The target was a CsoR family transcriptional regulator from Pseudidiomarina.

Target sequence: MLMVSLPLELNMKHTVTPHSDILKTNLKQRLARIEGQVRGLQRLIENDTYCDDVLTQIASVQSALNGVAKKLLSQHMQTCVKQRLLAGDDAVLTELDTTIERLLKR

Starting binder sequence: SDLLELLGELVGIIVEAALQKSKGDSPEVRERKAFEAAMKQIKFWAKNGFLDNPEEYKELEELAKKFIEEQRKAQ

The predicted pose of the binder on its target:
């Protein structure tokens, strides 16, 4: 076996398909807002803000991140998952169930 | 819940894929295969703790039937 340097992970589990520029822009904008919320949390901690108020803001950040994850998963399902199911590759459902369990279940 | 909404979306994708894969079959067989494919996954979710209660199972089952009906109407 020859050592393969690049690109090692490109075709491991599925065909890499770039997201549309519109989706990328939307997700980056959502993440930028979340980054600002996290910086706001730093200020709340620095200012000795009441613990319950800080925890409420943490929950807001978590909710915003879940929104990003949901949007990504929905796009992934409509594109990659759908195509693999059409090709008879039902293993994609097991992979997706594992991802959903990690991301959304407790 | 966000999880139930995602699972419902996935049910629709499973139904759509099964119907497309079975385009050579009679309408009755195509719909049966699509429903069976959806129910296989819904039952897996119920058994493995993805669903919070029996009402969610029933909601996903009815959603599968609705997706099949919608595909029939859309031709």
């Amino acid at each position: 076996m020859l050592m393969v340097s690049l690109p090692l992970e490109l075709n491991m589990k599925h065909t890499v398909t770039p997201h549309s520029d519109i989706l990328k822009t939307n997700l980056k904008q959502r993440l930028a807002r979340i980054e600002g919320q996290v910086r706001g949390l730093q200020r709340l901690i620095e200012n000795d803000t009441y613990c319950d108020d800080v925890l409420t803001q943490i929950a807001s950040v978590q909710s915003a991140l879940n929104g990003v994850a949901k949007k990504l998963l929905s796009q992934h399902m409509q594109t990659c998952v759908k195509q693999r199911l059409l090709a008879g590759d039902d293993a994609v459902l097991t992979e997706l169930d594992t991802t959903i369990e990690r991301l959304l279940k407790r | 819940s966000d999880l139930l909404e995602l699972l419902g979306e996935l049910v629709g994708i499973i139904v759509e894929a099964a119907l497309q894969k079975s385009k050579g079959d009679s309408p009755e067989v195509r719909e049966r295969k699509a429903f069976e494919a959806a129910m296989k996954q819904i039952k897996f979710w119920a058994k493995n703790g993805f669903l919070d209660n029996p009402e969610e199972y029933k909601e996903l089952e009815e959603l599968a039937k609705k997706f099949i009906e919608e595909q029939r109407k859309a031709q």

All structures and changes in binding described here were predicted by computation, and none was observed experimentally.

The first step introduced Glu9Gln and Leu10Asn into the binder's first helix, and predicted affinity was far lower. Glu9 had hydrogen-bonded to the target's Ser74 and Gln78, while Leu10 had rested on its Met77, Leu93 and Leu96. The variant could not be placed reliably, but a polar asparagine was probably ill suited to that hydrophobic patch. The starting design remained the current lead.

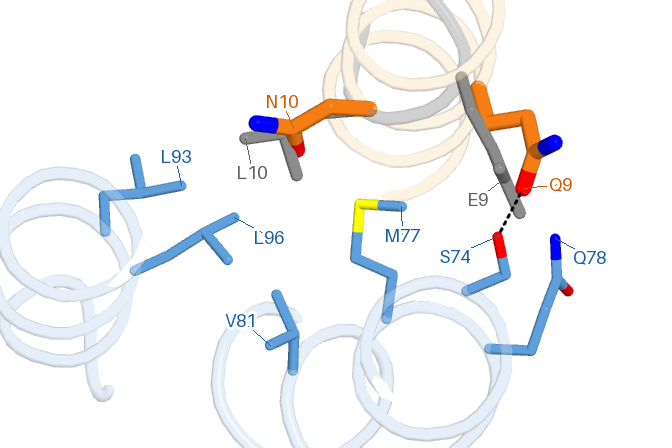
Leu10Asn and Glu9Gln near Ser74, Met77, Gln78, Leu93 and Leu96, with old side chains in gray, new ones in orange and target residues in blue. Dashes in these pictures mark polar contacts in a single prediction; only those that persist from model to model count as bonds in the text.

Glu9Ala with Phe50Asp was inferior by the score. Alanine could not form the glutamate's hydrogen bonds and only grazed the target's Met77. Phe50, in a binder loop, had lain against the target's Asp97, Ile100, Glu101 and Lys105, whereas aspartate brought a negative charge close to the two acids, where repulsion would be expected. The binder's Gln41 also lost its hydrogen bond to Asp97.

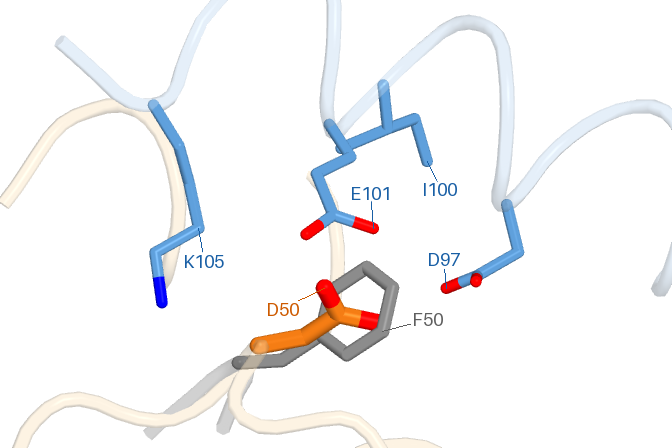
Phe50Asp beside the target's Asp97, Ile100, Glu101 and Lys105.

Pairing Glu9Ala with Phe50Leu also gave lower predicted affinity. Leucine added no charge, so repulsion at position 50 could not account for this result. The shared loss of Glu9 was a plausible cause, although the smaller loop residue may have contributed and the modelled complex was too uncertain to tell.

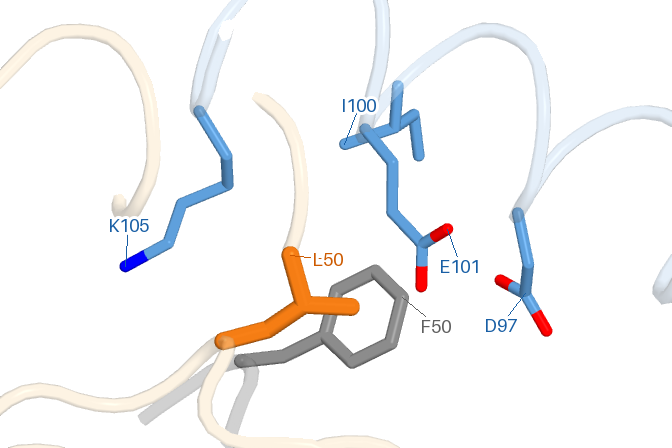
Phe50Leu beside the target's Asp97, Ile100, Glu101 and Lys105.

The next step, Leu6Asn with Ile13Thr, was far inferior by the score. In the first helix, Leu6 had covered the target's Leu73 and Met77, and Ile13 had met its Met77, Gln78 and Lys82. No dependable binding arrangement emerged, perhaps because both mutations put polar groups where hydrocarbon had enclosed the methionine.

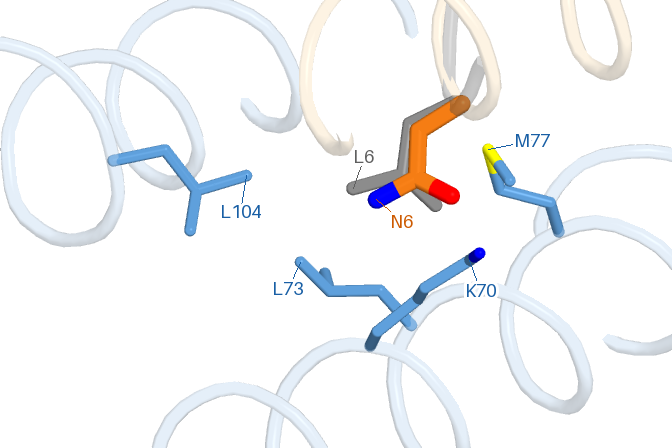
Leu6Asn near the target's Lys70, Leu73, Met77 and Leu104, with the variant superimposed on the earlier design's pose.

Asp2Glu and Phe44Tyr left predicted affinity essentially unchanged and were not retained. Asp2 had skimmed the target's Lys70, and the longer glutamate made similarly faint contact with its Asn66, Gly67 and Lys70. In the second helix, Tyr44 leaned on the target's Asp97 as phenylalanine had, with no evident benefit from the hydroxyl.

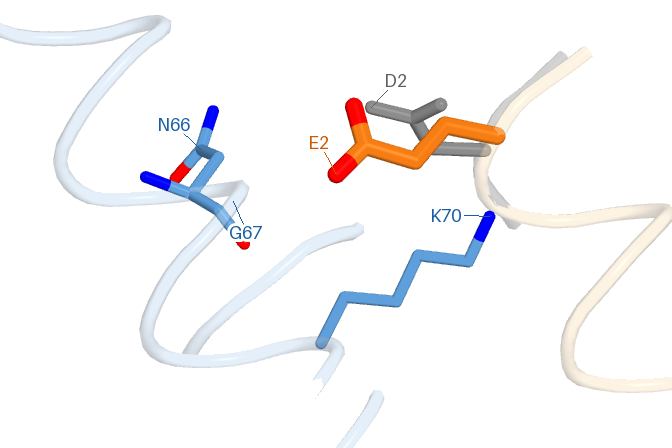
Asp2Glu near the target's Asn66, Gly67 and Lys70.

A variant carrying Ile13Leu, Gln20Trp, Asn48Tyr and Phe50Tyr was inferior by the score. Leu13 kept the target's Met77 and Lys82 but not Gln78, and Trp20, despite its size, met only Leu86, as glutamine had. Tyr48 gave up a backbone hydrogen bond with the target's Lys105. Tyr50 gained a bond to the backbone of Asp97 but no longer reached Ile100 or Lys105. The cost could not be assigned to any one mutation.

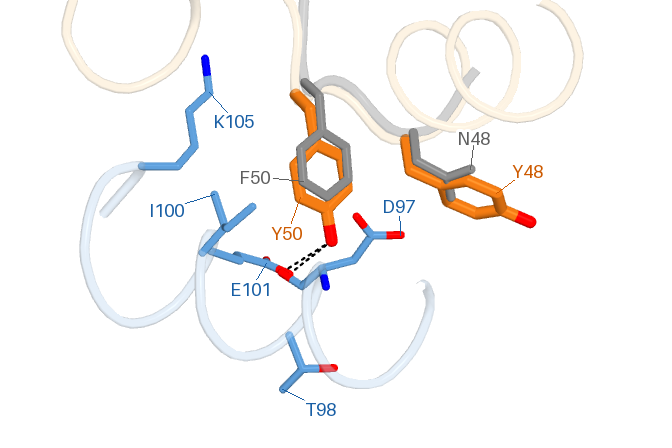
Phe50Tyr and Asn48Tyr near the target's Asp97, Ile100, Glu101 and Lys105.

Predicted affinity was lower with Ile14Leu, Glu16Gln, Gly49Glu and Phe50Asn. Leu14 preserved the contact with the target's Leu93, but neutral Gln16 offered its Lys82 only a hydrogen bond in place of a salt bridge and packing. Neither Glu49 nor Asn50 engaged the target consistently. The variant had thus surrendered both a charge pair and the loop's broad aromatic contact, either of which could have mattered.

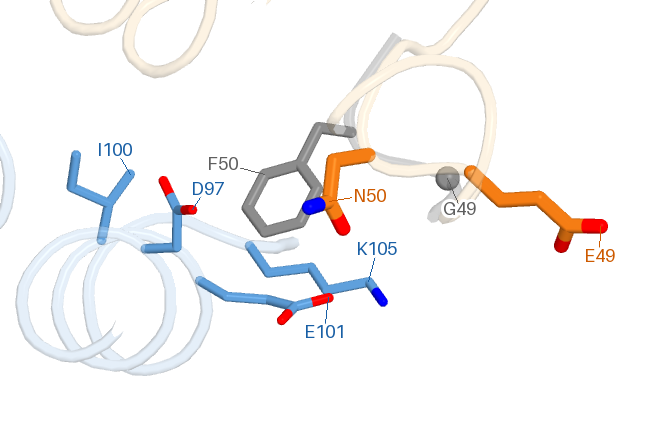
Phe50Asn and Gly49Glu near the target's Asp97, Ile100, Glu101 and Lys105.

Leu6Ile together with Ile13Met proved inferior by the score. Both residues kept their former partners, and Ile6 added the target's Lys70. Elsewhere, the binder's Leu3 gained contact with Leu104 while its Leu10 lost Leu93. The contacts offered no clear explanation, although side-chain shape may have mattered as well as hydrophobicity.

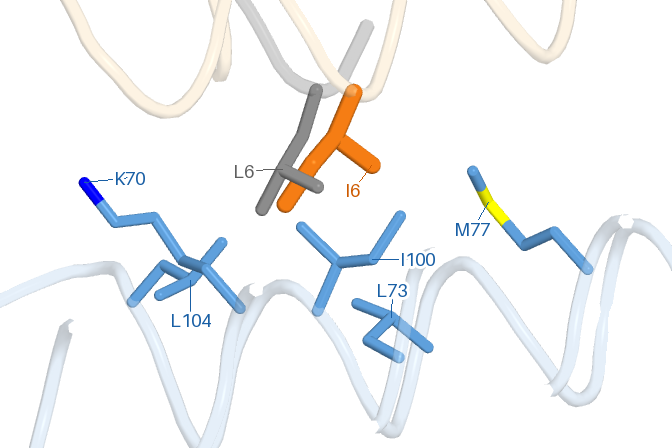
Leu6Ile among the target's Lys70, Leu73, Met77, Ile100 and Leu104.

With Leu7Glu and Trp45Asp, predicted affinity was again lower. Leu7 had just brushed the target's Ile100, and glutamate found no stable partner. Trp45 had donated a hydrogen bond to the target's Asp97, whereas aspartate confronted it with a like charge. The binder's Glu5 also lost its salt bridge to Lys70, although Leu3 picked up Leu104. Added negative charge appeared to suit the region around Asp97 poorly.

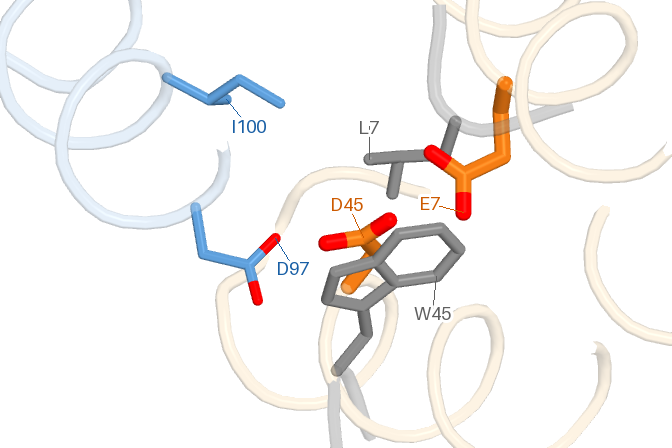
Trp45Asp and Leu7Glu near the target's Asp97 and Ile100.

The combination of Leu6Met, Glu9Trp, Phe44Tyr and Asn48Val was inferior by the score, and its position on the target was uncertain. Phe44Tyr had already appeared in a neutral variant. Of the other mutations, Glu9Trp was a reasonable suspect, since it put a bulky ring where a carboxylate had accepted hydrogen bonds from the target's Ser74 and Gln78.

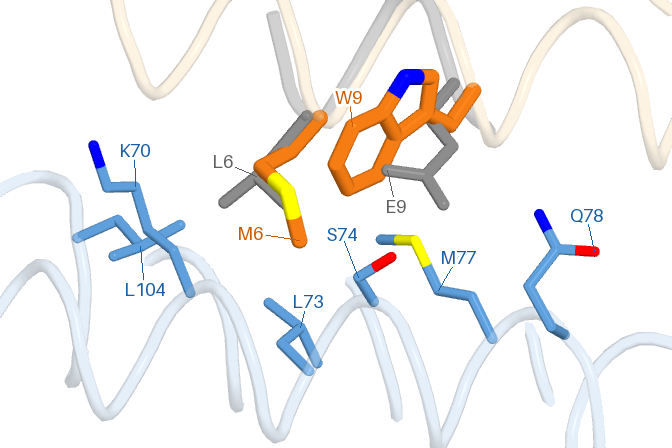
Leu6Met and Glu9Trp near the target's Leu73, Ser74, Met77 and Gln78.

Ile13Val, Gln20Glu, Asp25Leu and Phe50Tyr together were level with the current lead by the score. Val13 still met the target's Met77 and Lys82, Glu20 stayed on Leu86, and loop position 25 remained out of contact. Tyr50 hydrogen-bonded to Glu101 and the backbone of Asp97, possibly offsetting its narrower packing. The starting design was kept.

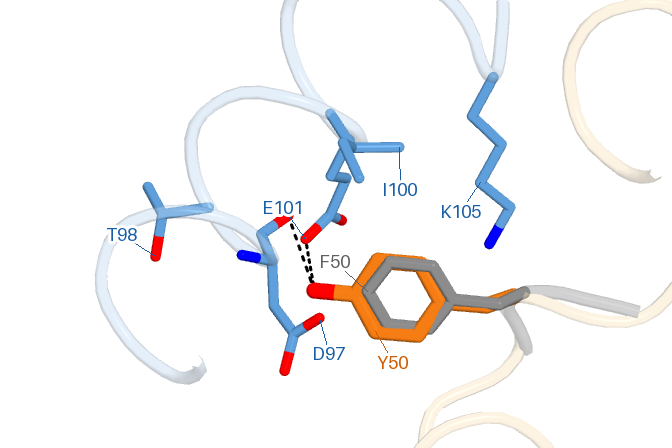
Phe50Tyr beside the target's Asp97, Thr98, Ile100, Glu101 and Lys105.

Predicted affinity was far lower for Asp2Glu, Leu6Met, Glu16Asp and Gln41Ser, and the variant had no trustworthy placement. Two of these mutations shortened side chains with polar partners on the target: Glu16 had paired with Lys82, and Gln41 with Asp97. Lost reach was therefore a possible cause, though an unconfirmed one.

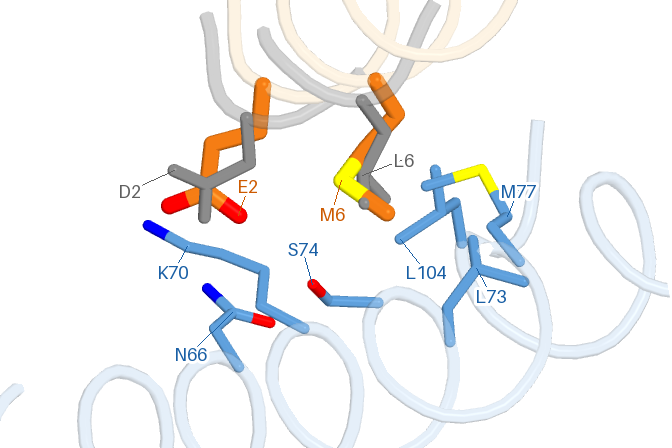
Leu6Met and Asp2Glu near the target's Asn66, Lys70, Leu73, Met77 and Leu104.

The step combining Ile13Val, Ala17Val, Lys66Arg and Gln71Tyr was superior by the score, and all four mutations entered the current lead. Val13 retained the target's Met77 and Lys82, while Val17 presented more hydrocarbon than alanine to Leu85 and Leu86. Arg66 and Tyr71, in the binder's third helix, made no lasting target contact, and its Phe50 lost Ile100. Since Ile13Val had appeared in a neutral variant, better filling at position 17 was an attractive explanation, but it was not tested alone.

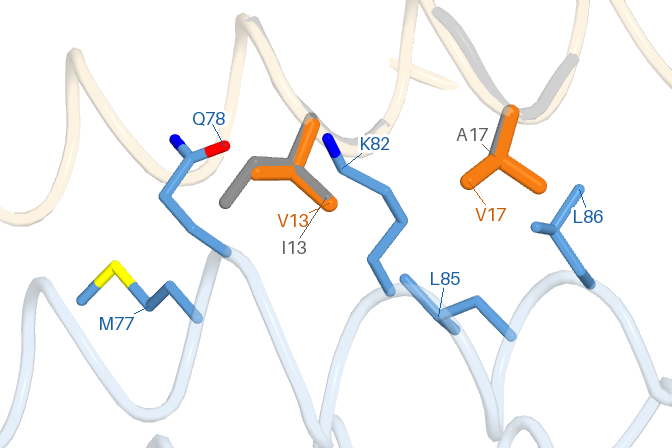
Ile13Val and Ala17Val against the target's Met77, Lys82, Leu85 and Leu86, with the old binder superimposed on the new pose.

Against this new lead, Glu5Asp, Glu9Phe, Glu16Lys and Phe67Met were far inferior by the score. The binder's Phe67 had not engaged the target, but the three glutamates had: Glu5 with Lys70, Glu9 with Ser74 and Gln78, and Glu16 with Lys82. No credible complex was obtained. Losing the hydrogen bonds at position 9 and setting Lys16 opposite another lysine were both likely liabilities.

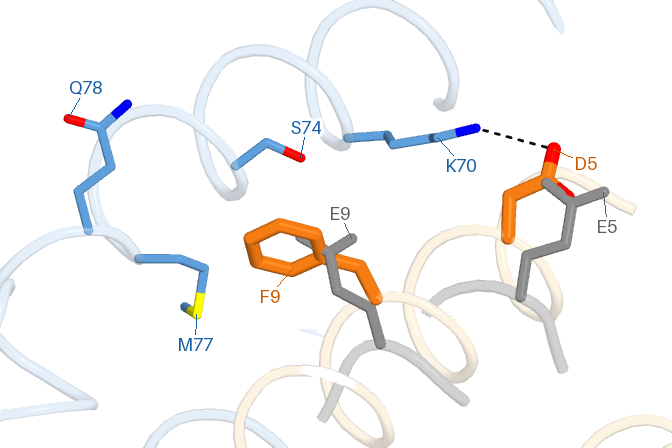
Glu9Phe and Glu5Asp near the target's Lys70, Ser74, Met77 and Gln78.

Ile14Arg with Glu16Asp gave far lower predicted affinity. Arg14 still touched the target's Leu93, but brought a charge to a hydrophobic contact. Asp16 kept the salt bridge to Lys82 while losing the packing that the longer glutamate had supplied. New contacts from the binder's Leu3 and Gly49 to the target's Lys105 did not compensate, suggesting that keeping the same partners was insufficient when the chemistry or fit changed.

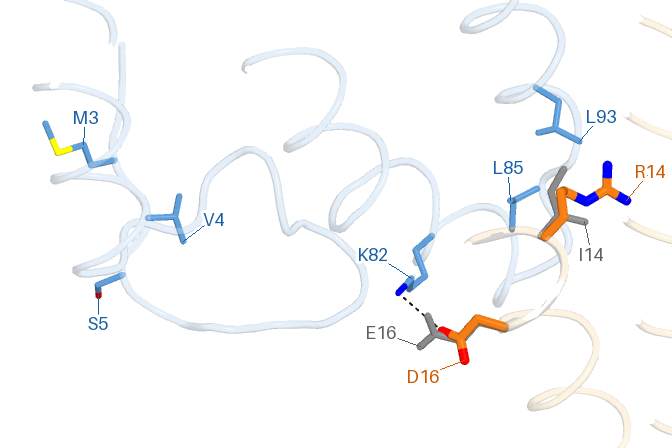
Glu16Asp and Ile14Arg near the target's Lys82, Leu85 and Leu93.

Predicted affinity was higher with Leu7Arg and Phe50Arg, and both were carried forward. Position 7 went from a marginal contact with the target's Ile100 to a salt bridge with Glu101. Arg50 lay against Asp97 and Glu101 as phenylalanine had, and also formed salt bridges with both, although the binder's Gln41 lost its bond to Asp97. Charge complementarity was the likely reason, consistent with the poorer variants that had carried acids at these positions.

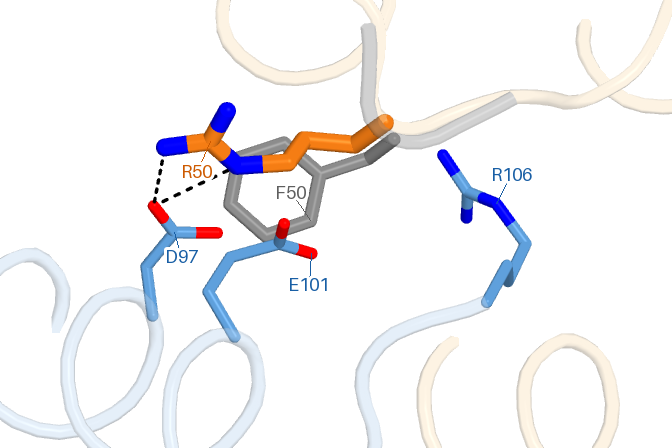
Phe50Arg beside the target's Asp97, Glu101 and Arg106.

Leu3Asn and Leu10Phe were superior by the score, and this variant became the current lead. Asn3 kept contact with the target's Leu104 and added a hydrogen bond to Arg106. The larger Phe10 retained Leu93 and Leu96 and exchanged Met77 for Ile100. The binder's Leu6 and Arg7 also settled against Ile100, and its Asp2 bonded to the target's Asn66. Fuller coverage of the hydrophobic patch and the new hydrogen bonds apparently outweighed two losses, Phe44's contact with Asp97 and Arg50's salt bridge to Glu101.

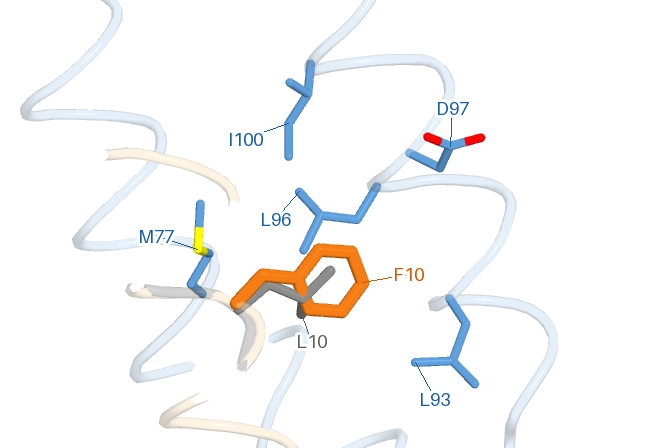
Leu10Phe among the target's Met77, Leu93, Leu96 and Ile100, with the old binder superimposed on the new pose.

Glu62Ala and Phe67His made no appreciable difference to predicted affinity and were not adopted. Both lay in the binder's third helix, and neither position held a steady contact with the target before or after mutation.

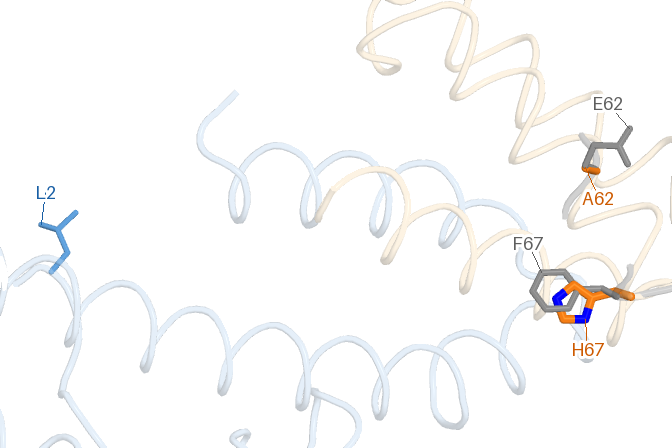
Phe67His and Glu62Ala, drawn with the target's Leu2.

Glu5Trp with Leu6Met was comparable to the current lead by the score and was likewise set aside. Trp5 replaced the salt bridge to the target's Lys70 with packing against it. Met6 kept Leu73, Ile100 and Leu104 and traded Met77 for Leu103, while the binder's Phe10 regained Met77 and its Arg7 came near the like-charged Arg106. Gains and losses may have cancelled. Methionine was therefore tolerable at position 6 in this setting, although it had featured in two poorer variants.

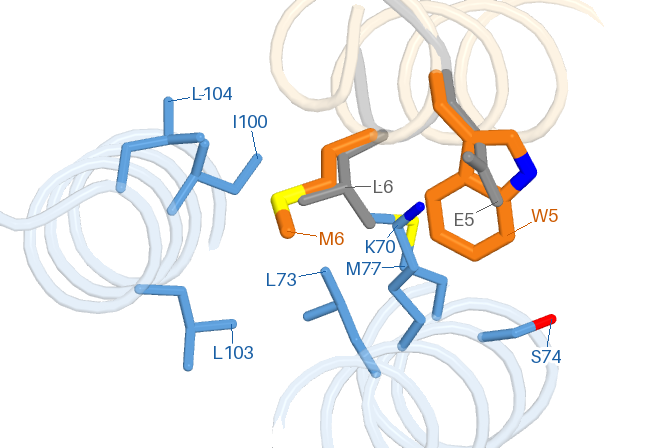
Leu6Met and Glu5Trp near the target's Lys70, Leu73, Met77, Ile100, Leu103 and Leu104.

The best design overall was the lead established by Leu3Asn and Leu10Phe, which also carried Leu7Arg, Ile13Val, Ala17Val, Phe50Arg, Lys66Arg and Gln71Tyr. Its predicted affinity was far higher than that of the starting design, and its interface was modelled with confidence.

Final binder sequence: SDNLELRGEFVGVIVEVALQKSKGDSPEVRERKAFEAAMKQIKFWAKNGRLDNPEEYKELEELAKRFIEEYRKAQ

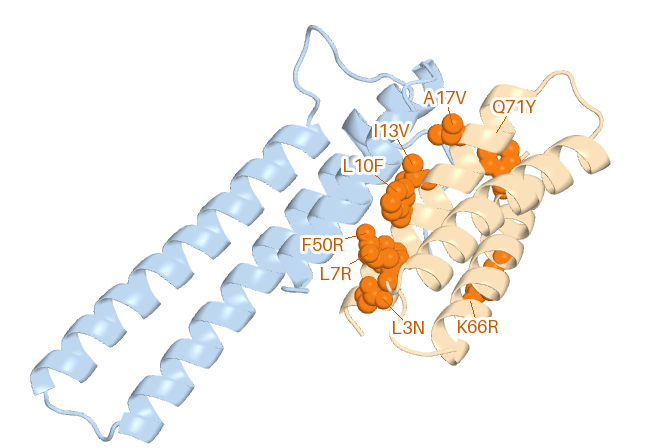
The whole final complex, with the target in pale blue, the binder in pale orange and side chains that differ from the start as orange spheres.

Taken together, the predictions favored a first helix that laid a hydrophobic stripe along the target. Binder position 6 suited leucine or methionine against Leu73, Ile100 and Leu104, and position 10 a large nonpolar residue, best phenylalanine, against Leu93, Leu96 and Ile100. Compact branched side chains continued the stripe, with Val13 on Met77, Ile14 on Leu93 and Val17 on Leu85 and Leu86.

Around this stripe, the predictions favored complementary polar groups. Glutamate was preferred at binder position 9, for Ser74 and Gln78, and at position 16, for Lys82, as every variant replacing either was inferior by the score. Arginines at position 7 and loop position 50 matched the target's acidic Asp97 and Glu101. At the edges, the binder's Asp2 and Glu5 paired with Lys70, though Glu5 appeared replaceable, and its Asn3 and Asp52 engaged Arg106. Because mutations always came in groups, these individual preferences remained inferences. The predictions argued against polar or charged residues at positions 6, 10, 13 and 14, shortening or reversing the charge of Glu16, and placing acids opposite Asp97 and Glu101.